The target was the ketosteroid isomerase homolog from Rheinheimera, named for its likeness to enzymes that shift a double bond within steroids. The binder was a 74-residue miniprotein. Structures and binding outcomes alike were computed from predicted interfaces; nothing here has been measured.

Target: MTTKQVCQPAESPLWQGEFSEQDKHDIEQLRAGQAAAIVAGDASAYAELCSDDIQLLIPSKELVSGKTAFLQVEQALFRSASFTGFEKQPALVVRSGDLAYEVGVQQVQIKNQADAAGVYAARQKYTHIFRCTRQGWRFAVLMSNPNE

The site combined a helix (L77, S80), strands (I110, Y120, A121, A122, Q124) and loops (I58, K61, N112, Q113, E148). It was largely nonpolar, with polar groups and a few charges around it. The starting binder met it mainly with helix 3, helix 5 and its C-terminal tail. That design was the first baseline; each variant was compared with the baseline of its moment, and only a better one replaced it.

Starting binder: SRLKRLKLKAMKLIGEDPEEIRKVQEKDLDEQDIAHLFITGDLAQKLYEASKKNPEVKAIFEDLKRKVANAMAH

Predicted complex (target, then binder):
């Protein structure tokens, strides 16, 4: 069995380019931190995972540029909604120099305060770009769109 | 917006107050604002109750929930 035959689409993405084991670990930690910040509703923790020039691209919204604007947008979001789940299934991560892009599918769950409505859930396709900085890997671009 | 149109369709289908429907039609809200108002208002409960006996309402309600989640997720 070759490492190329270790196609574990549910648990591991395909990594292409010069990723050390530490790089893979750090990017995995970044994903875990993202999920934790979202579920905690912690906009400051989320912003700390981002580069200063973070770009947030969301359908039907103006481009959000920079950590200050990102923090304000995420603070407003977390005041208005309680996320009970956020999971990613990365499929492919490709590195070129100090940039890497990841594509995959993510699921989000939001708690509804009305008992009868239950939990709101959606699946999204995403492309997230990482920048390797002196302080470690950071999100540089967050872009997603509805799967439906 | 598609979420606005779907919300209006749902309101009309369950016979919501025409004045409330007009208020939604006239407001220029983005999809996140519409989603927030849906999460915090009483329309979801009304749609849930109506969906028990009306498959068309049930289908629209499920679609609304998905679109609301997409509008709120980053």
């Amino acid at each position: 069995m070759t490492t190329k035959q270790v196609c574990q689409p549910a648990e591991s993405p395909l990594w292409q380019g010069e990723f050390s084991e530490q790089d893979k670990h750090d990017i995995e930690q970044l994903r875990a931190g993202q999920a934790a910040a979202i579920v905690a509703g912690d906009a400051s923790a989320y912003a700390e995972l981002c580069s200063d020039d973070i770009q947030l691209l969301i359908p039907s919204k103006e481009l959000v540029s920079g950590k200050t604007a990102f923090l304000q947008v995420e603070q407003a979001l977390f005041r208005s909604a309680s996320f009970t789940g956020f999971e990613k299934q990365p499929a492919l991560v490709v590195r070129s120099g100090d940039l890497a892009y990841e594509v995959g599918v993510q699921q989000v769950q939001i708690k509804n305060q009305a008992d009868a409505a239950g939990v709101y859930a959606a699946r999204q396709k995403y492309t997230h770009i990482f920048r390797c900085t002196r302080q470690g890997w950071r999100f540089a671009v967050l872009m997603s769109n509805p799967n439906e | 917006s598609r979420l606005k149109r779907l919300k209006l369709k749902a309101m009309k289908l369950i016979g919501e107050d025409p004045e409330e429907i007009r208020k939604v039609q006239e407001k220029d809200l983005d999809e996140q604002d519409i989603a927030h108002l849906f999460i915090t208002g009483d329309l979801a409960q009304k749609l849930y109750e109506a969906s028990k006996k009306n498959p068309e309402v049930k289908a629209i309600f499920e679609d609304l929930k998905r679109k609301v989640a997409n509008a709120m997720a980053h």

### Variant 1: Q32→E + F38→S

Both edits lay in the binder's helix 3. Q32 made slight contact with the target's K61 and L77, while F38 packed against Y120. In this binder, the pair was predicted to reduce binding, so the baseline stayed. Neither new side chain settled into a dependable position. Small, polar serine probably could not replace the aromatic packing on Y120.

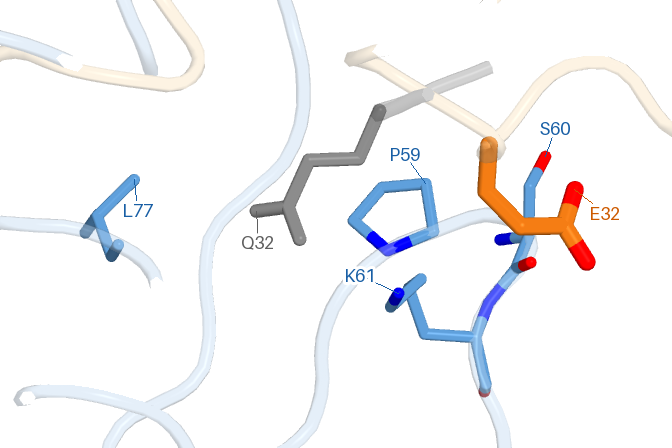
Q32→E near target residues P59, S60, K61 and L77, with the old side chain in gray, the new one in orange and the target in blue. Only one of the repeated predictions is pictured each time, with dashes for its possible hydrogen bonds; the text follows the consensus of the predictions, so the two can differ.

### Variant 2: E31→K + K65→R

The binder's E31, in helix 3, only grazed the target's S60. K65, in helix 5, lay along Y120. Predicted effect on affinity, E31→K + K65→R: detrimental. The baseline was kept. No reliable placement emerged for K31 or R65. Arginine preserved the positive charge at 65, so charge alone was probably not what mattered there.

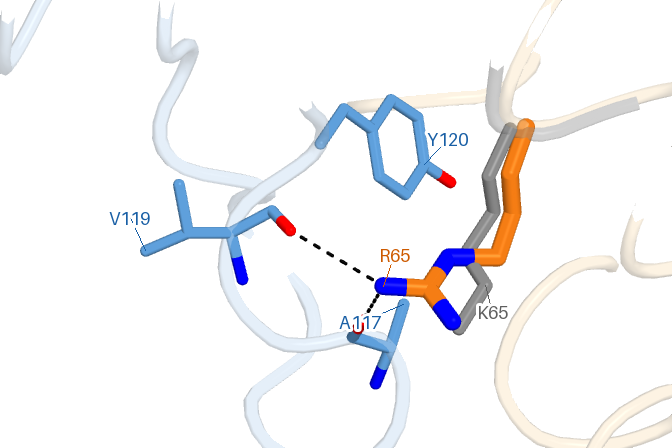
K65→R beside target residues A117, V119 and Y120.

### Variant 3: E31→R + V68→I

This variant revisited position 31, again starting from a light touch on the target's S60, and changed V68, a helix 5 residue packed on Y120. For E31→R + V68→I, predicted binding to the target was steady, and the edits were not carried forward. R31's side chain hydrogen-bonded to the backbone of P59, and I68 still packed on Y120. Elsewhere, Y48 gained packing on A117 as F61 lost it, and N70 exchanged packing on A122 for a hydrogen bond to Q124. These gains and losses may simply have balanced.

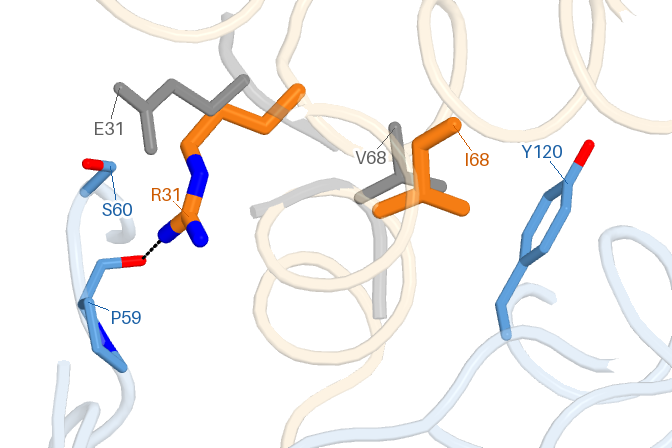
V68→I and E31→R near target residues P59, S60 and Y120.

### Variant 4: R66→L + A69→L

Both edits fell in helix 5 of the binder. R66 packed on the target's E148; A69 fitted against Y120, A121 and A122. The binder bearing R66→L + A69→L was predicted to stick to the target worse than the baseline, which remained in place. The model was unsure where either leucine went. One likely cost was the loss of a positive charge facing acidic E148.

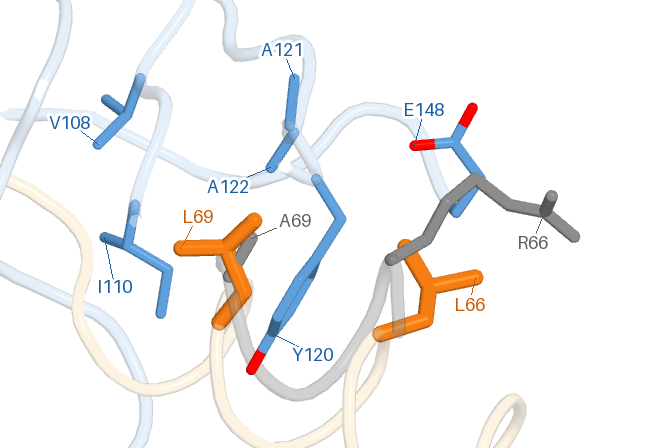
A69→L and R66→L near target residues V108, I110, Y120, A121, A122 and E148.

### Variant 5: K65→M + M72→I

K65 packed on the target's Y120. M72, further along the same binder helix, packed on L77 and I110. With K65→M + M72→I made, the binder was expected to bind the target worse, and the baseline was unchanged. Neither replacement could be placed with confidence. Methionine and isoleucine are both nonpolar, so side-chain shape probably mattered at 72 as well as greasiness.

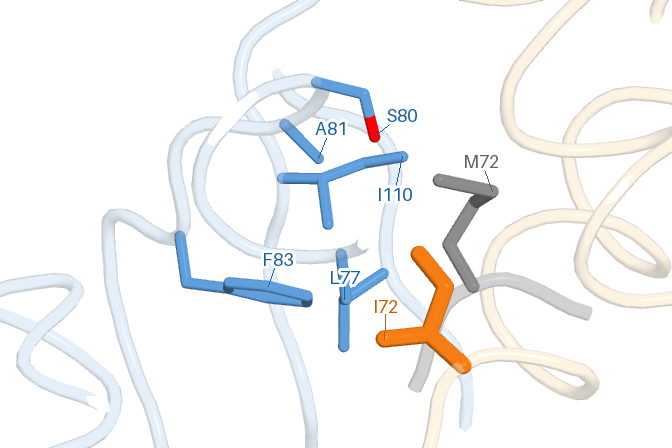
M72→I near target residues L77, S80, A81, F83 and I110.

### Variant 6: K65→A + A69→L + A73→S

Here K65 again started on the target's Y120, and A69 on Y120, A121 and A122. A73, in the binder's C-terminal tail, packed on V108. In this binder, the three edits together were predicted to reduce binding; the baseline held. None of the new side chains had a trustworthy position, so the contacts could not apportion the loss. Leucine's extra bulk at 69 was one plausible contributor.

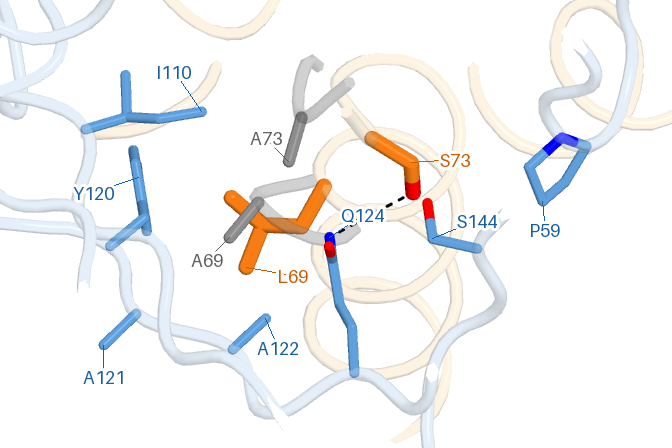
A69→L and A73→S near target residues P59, I110, Y120, A121, A122, Q124 and S144.

### Variant 7: I39→N + A73→L

I39, in helix 3, packed on the target's Y120, and A73 packed on V108. Predicted effect on affinity, I39→N + A73→L: beneficial. Both edits entered the new baseline. N39's side chain hydrogen-bonded to the backbone of S80, and its own backbone bonded to that of Q113. L73 left V108 and packed on I58, P59 and Q124. F38 gained a backbone hydrogen bond to N112, R66 a salt bridge with E148, and M72 packing on F83; H74 gave up L56 and I58. Leucine's larger nonpolar surface probably helped, though the two edits were not separated.

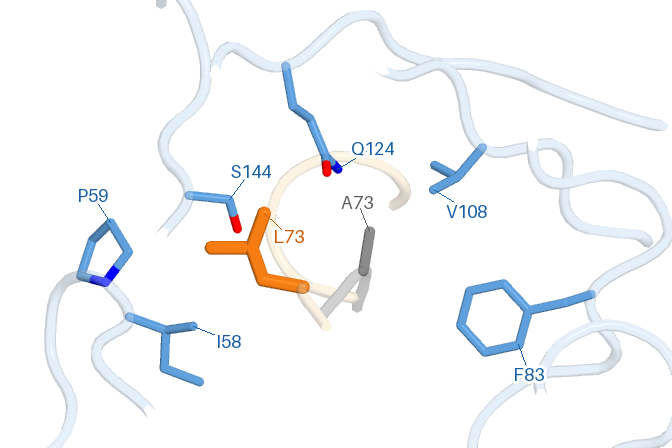
A73→L near target residues I58, P59, F83, V108, Q124 and S144.

### Variant 8: F38→W + K67→I

In the new baseline, F38 packed on the target's Y120 and hydrogen-bonded to N112 through its backbone. K67, in helix 5, formed a salt bridge with E148. For F38→W + K67→I, predicted binding to the target was lower, so neither edit was kept. W38 merely brushed N112, and I67 held no lasting contact. V68 also lost Y120, and A69 lost A121. Tryptophan is aromatic too, so its greater size may have been the difficulty at 38.

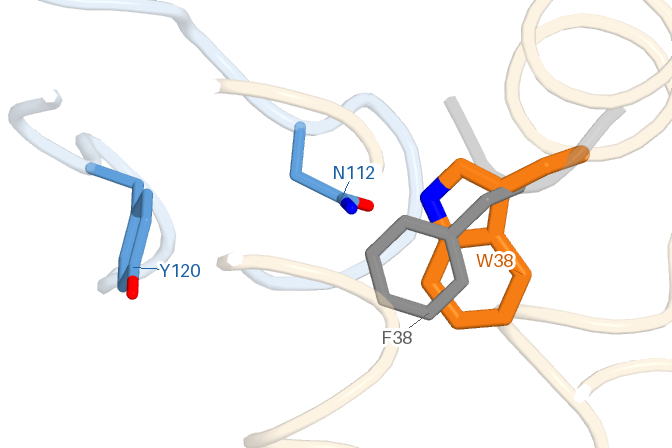
F38→W near target residues N112 and Y120.

### Variant 9: A69→Y + M72→V

A69 now packed on the target's A121 and A122, while M72 reached L77, S80, A81, F83 and I110. The binder bearing A69→Y + M72→V was predicted to stick to the target less well than the baseline, which stayed. Both new side chains were left without a clear location. Tyrosine was probably too large for the space alanine had filled.

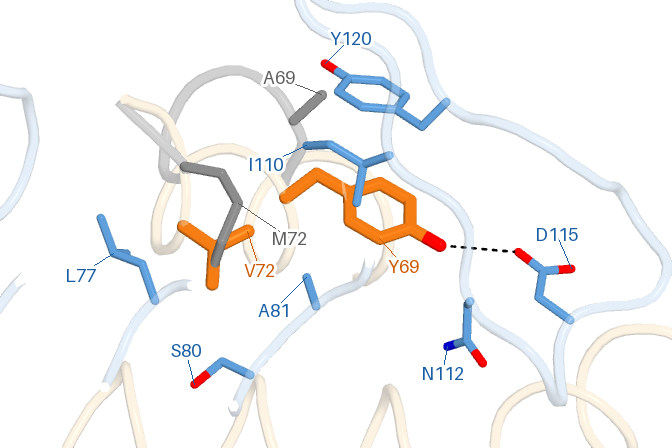
M72→V and A69→Y near target residues L77, S80, A81, I110, N112, D115 and Y120.

### Variant 10: H36→Y + L73→M

H36, in helix 3, packed on the target's S80 and hydrogen-bonded to it. L73 packed on I58, P59 and Q124. With H36→Y + L73→M made, the binder was expected to bind the target equally well, and the baseline was retained. Y36 kept the packing on S80 but not the hydrogen bond. M73 kept all three of leucine's partners and added S144, N145 and P146. The wider contact at 73 may have offset the lost bond at 36.

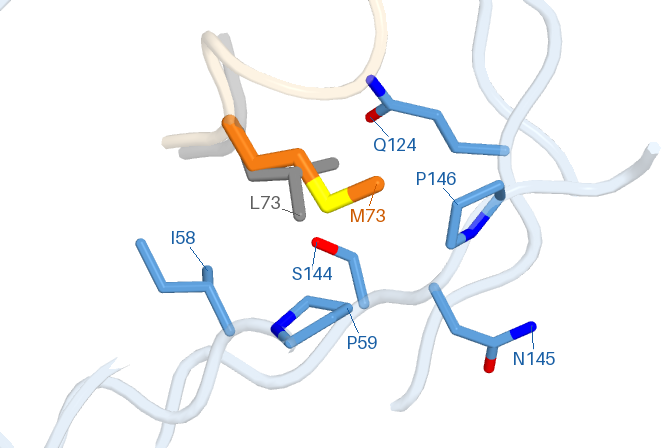
L73→M near target residues I58, P59, Q124, S144, N145 and P146.

### Variant 11: H36→N + M72→L

The same H36 contacts with the target's S80 were at stake, along with M72's packing on L77, S80, A81, F83 and I110. In this binder, H36→N + M72→L was predicted to reduce binding, leaving the baseline as it was. Neither new residue was confidently positioned. Asparagine has no ring to lay against S80, which may have contributed.

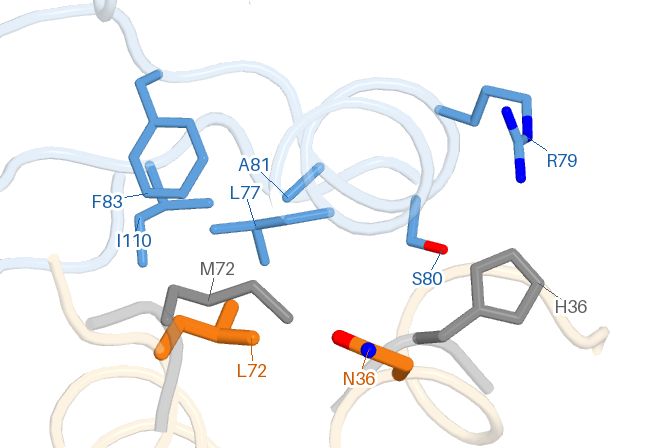
M72→L and H36→N near target residues L77, R79, S80, A81, F83 and I110.

### Variant 12: F61→K + L73→A

F61, in helix 5, packed on the target's A117; L73 packed on I58, P59 and Q124. Predicted effect on affinity, F61→K + L73→A: detrimental. The baseline was not replaced. K61 of the binder found no stable partner, and A73 scarcely met Q124. E31 gained packing and a hydrogen bond at S60, but D30 lost its salt bridge with the target's K61, F38 its backbone bond to N112, and H74 its packing on Y46. Alanine probably offered too little nonpolar surface at 73.

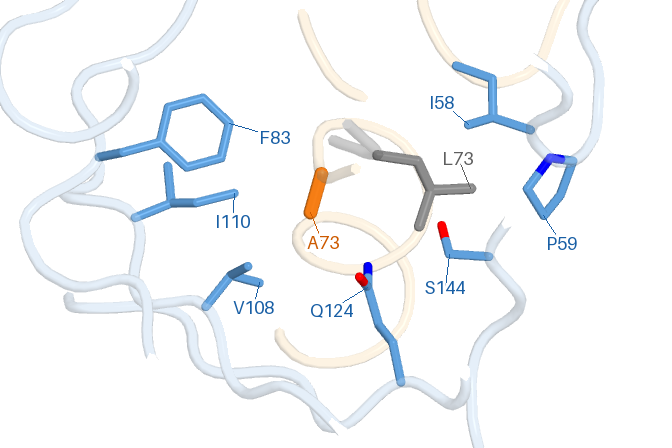
L73→A near target residues I58, P59, F83, V108, I110, Q124 and S144.

### Variant 13: H36→Y + T40→Y

H36 packed on and hydrogen-bonded to the target's S80. T40, near the end of helix 3, just touched Q113. For H36→Y + T40→Y, predicted binding to the target was far higher, and both tyrosines joined the baseline. Y36 packed on S80. Y40 packed on S80, A81 and Q113, with a side-chain hydrogen bond to the backbone of S82 and a backbone one to Q113. Q32 gained L77, L73 gained S144, and M72 gained a backbone bond to Q124, while D30 lost its salt bridge with K61. Tyrosine's combined aromatic and polar character probably suited position 40, though T40→Y was never tested alone.

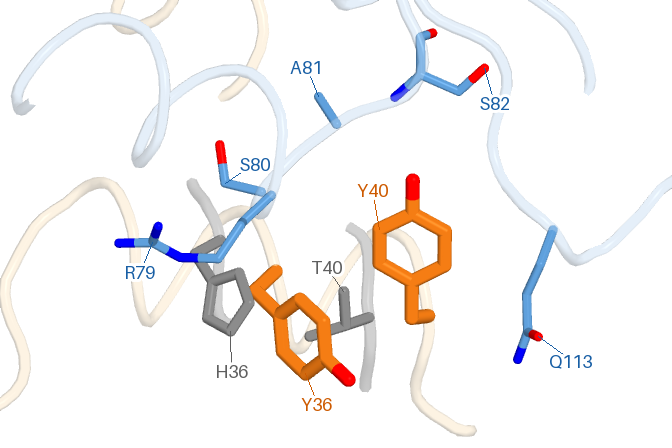
T40→Y and H36→Y near target residues R79, S80, A81, S82 and Q113.

### Variant 14: K27→Y + V68→I

K27, in a binder loop, had no lasting contact with the target; V68 packed on Y120. The binder bearing K27→Y + V68→I was predicted to stick to the target far worse than the baseline, which survived intact. Neither new side chain was placed reliably. The contacts did not explain the size of the drop.

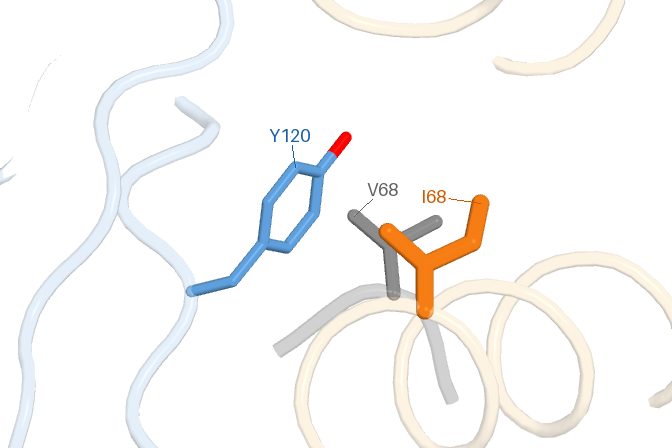
V68→I beside target residue Y120.

### Variant 15: A35→L + G41→M

A35, in helix 3, skimmed the target's S80, and G41, in the loop that followed, skimmed Q113. With A35→L + G41→M made, the binder was expected to bind the target far worse, and the baseline continued. Both replacements lacked a definite position. Each added considerable bulk close to the target, which may have disturbed the fit.

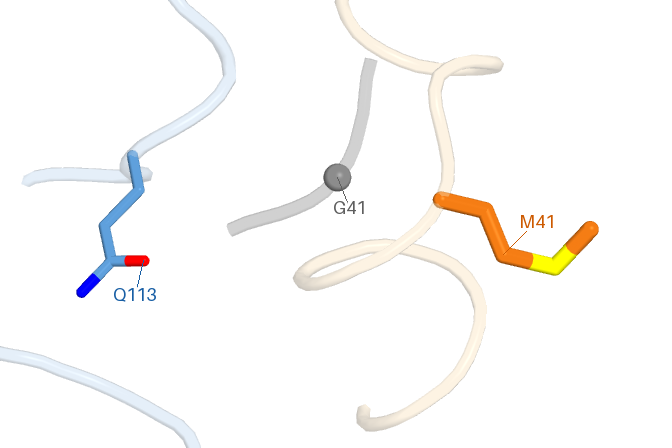
G41→M beside target residue Q113.

### Variant 16: Y48→I + A71→M

Y48, in helix 4, packed on the target's A116, whereas A71, in helix 5, had no steady partner. In this binder, Y48→I + A71→M was predicted to reduce binding sharply; the baseline stood. I48 packed on D115 instead, and M71 lightly touched L77. M72 gained A81, but Q32 lost L77, Y40 lost A81 and F61 lost A117. Nonpolar isoleucine was probably a poor match for charged D115.

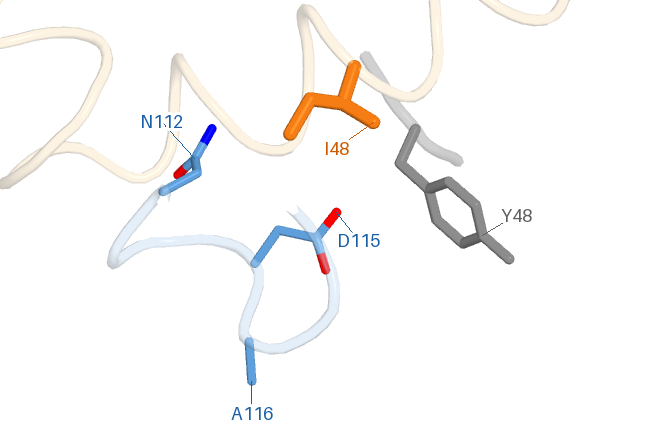
Y48→I near target residues N112, D115 and A116.

### Variant 17: K7→F + K23→A + V68→I

K7 and K23, in helices 1 and 2, had no steady contact with the target; V68 packed on Y120. Predicted effect on affinity, K7→F + K23→A + V68→I: beneficial. All three edits were carried into the baseline. F7 and A23 still met nothing on the target, and I68 kept Y120. Q32 gained a backbone hydrogen bond to S80, and N70 bonded to Q124 through both backbone and side chain. Y40 lost A81, L73 lost I58, and M72 lost its backbone bond to Q124. The contacts did not show which edit produced the gain.

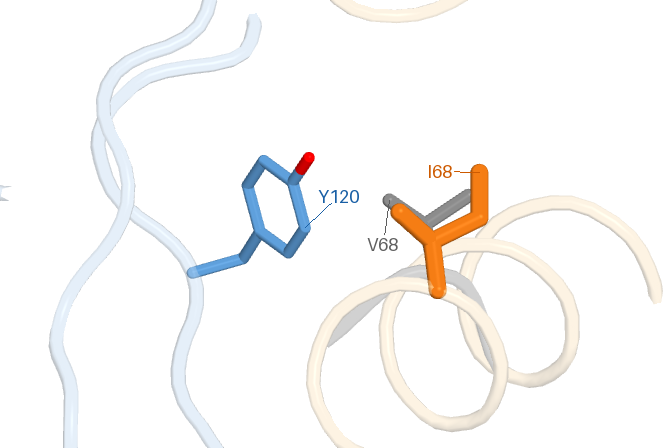
V68→I beside target residue Y120.

### The resulting design

The last variant was the overall best, with predicted binding far better than the starting design's. It carried K7→F, K23→A, H36→Y, I39→N, T40→Y, V68→I and A73→L.

Final binder: SRLKRLFLKAMKLIGEDPEEIRAVQEKDLDEQDIAYLFNYGDLAQKLYEASKKNPEVKAIFEDLKRKIANAMLH

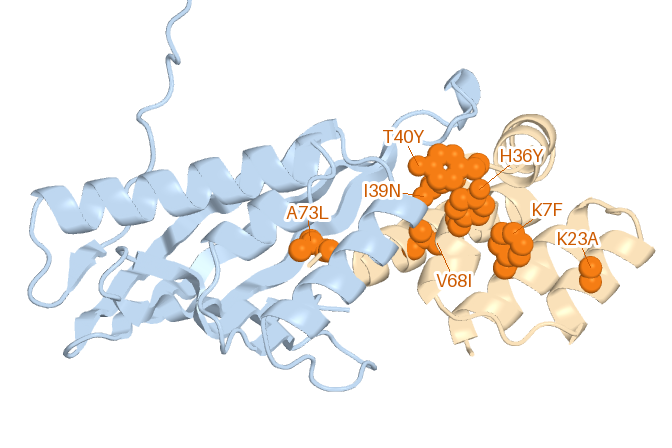
The whole final complex, with the target in pale blue, the binder in pale orange and the side chains that differ from the start as orange spheres.

### What this target wants from a binder

The predictions favored a helix 3 that combined rings with polar groups: tyrosine at 36 and 40 around S80 and Q113, phenylalanine at 38 on Y120, and asparagine at 39 bonding to S80 and Q113. Serine and tryptophan at 38 both accompanied losses.

On helix 5, they favored small alanine at 69, methionine at 72 and lysine at 65; every replacement tried there came with weaker predicted binding, though always alongside another edit. Valine and isoleucine both kept contact with Y120 from position 68. Positive R66 suited acidic E148. In the tail, 73 favored a sizeable nonpolar side chain, leucine or methionine, over alanine.

The predictions advised against added bulk at 35, 41 and 69, and against giving up the aromatic residues at 48 and 61, but paired edits leave each single effect uncertain. Positions 7 and 23 showed that an improved variant can include edits away from the interface, for reasons its contacts do not reveal.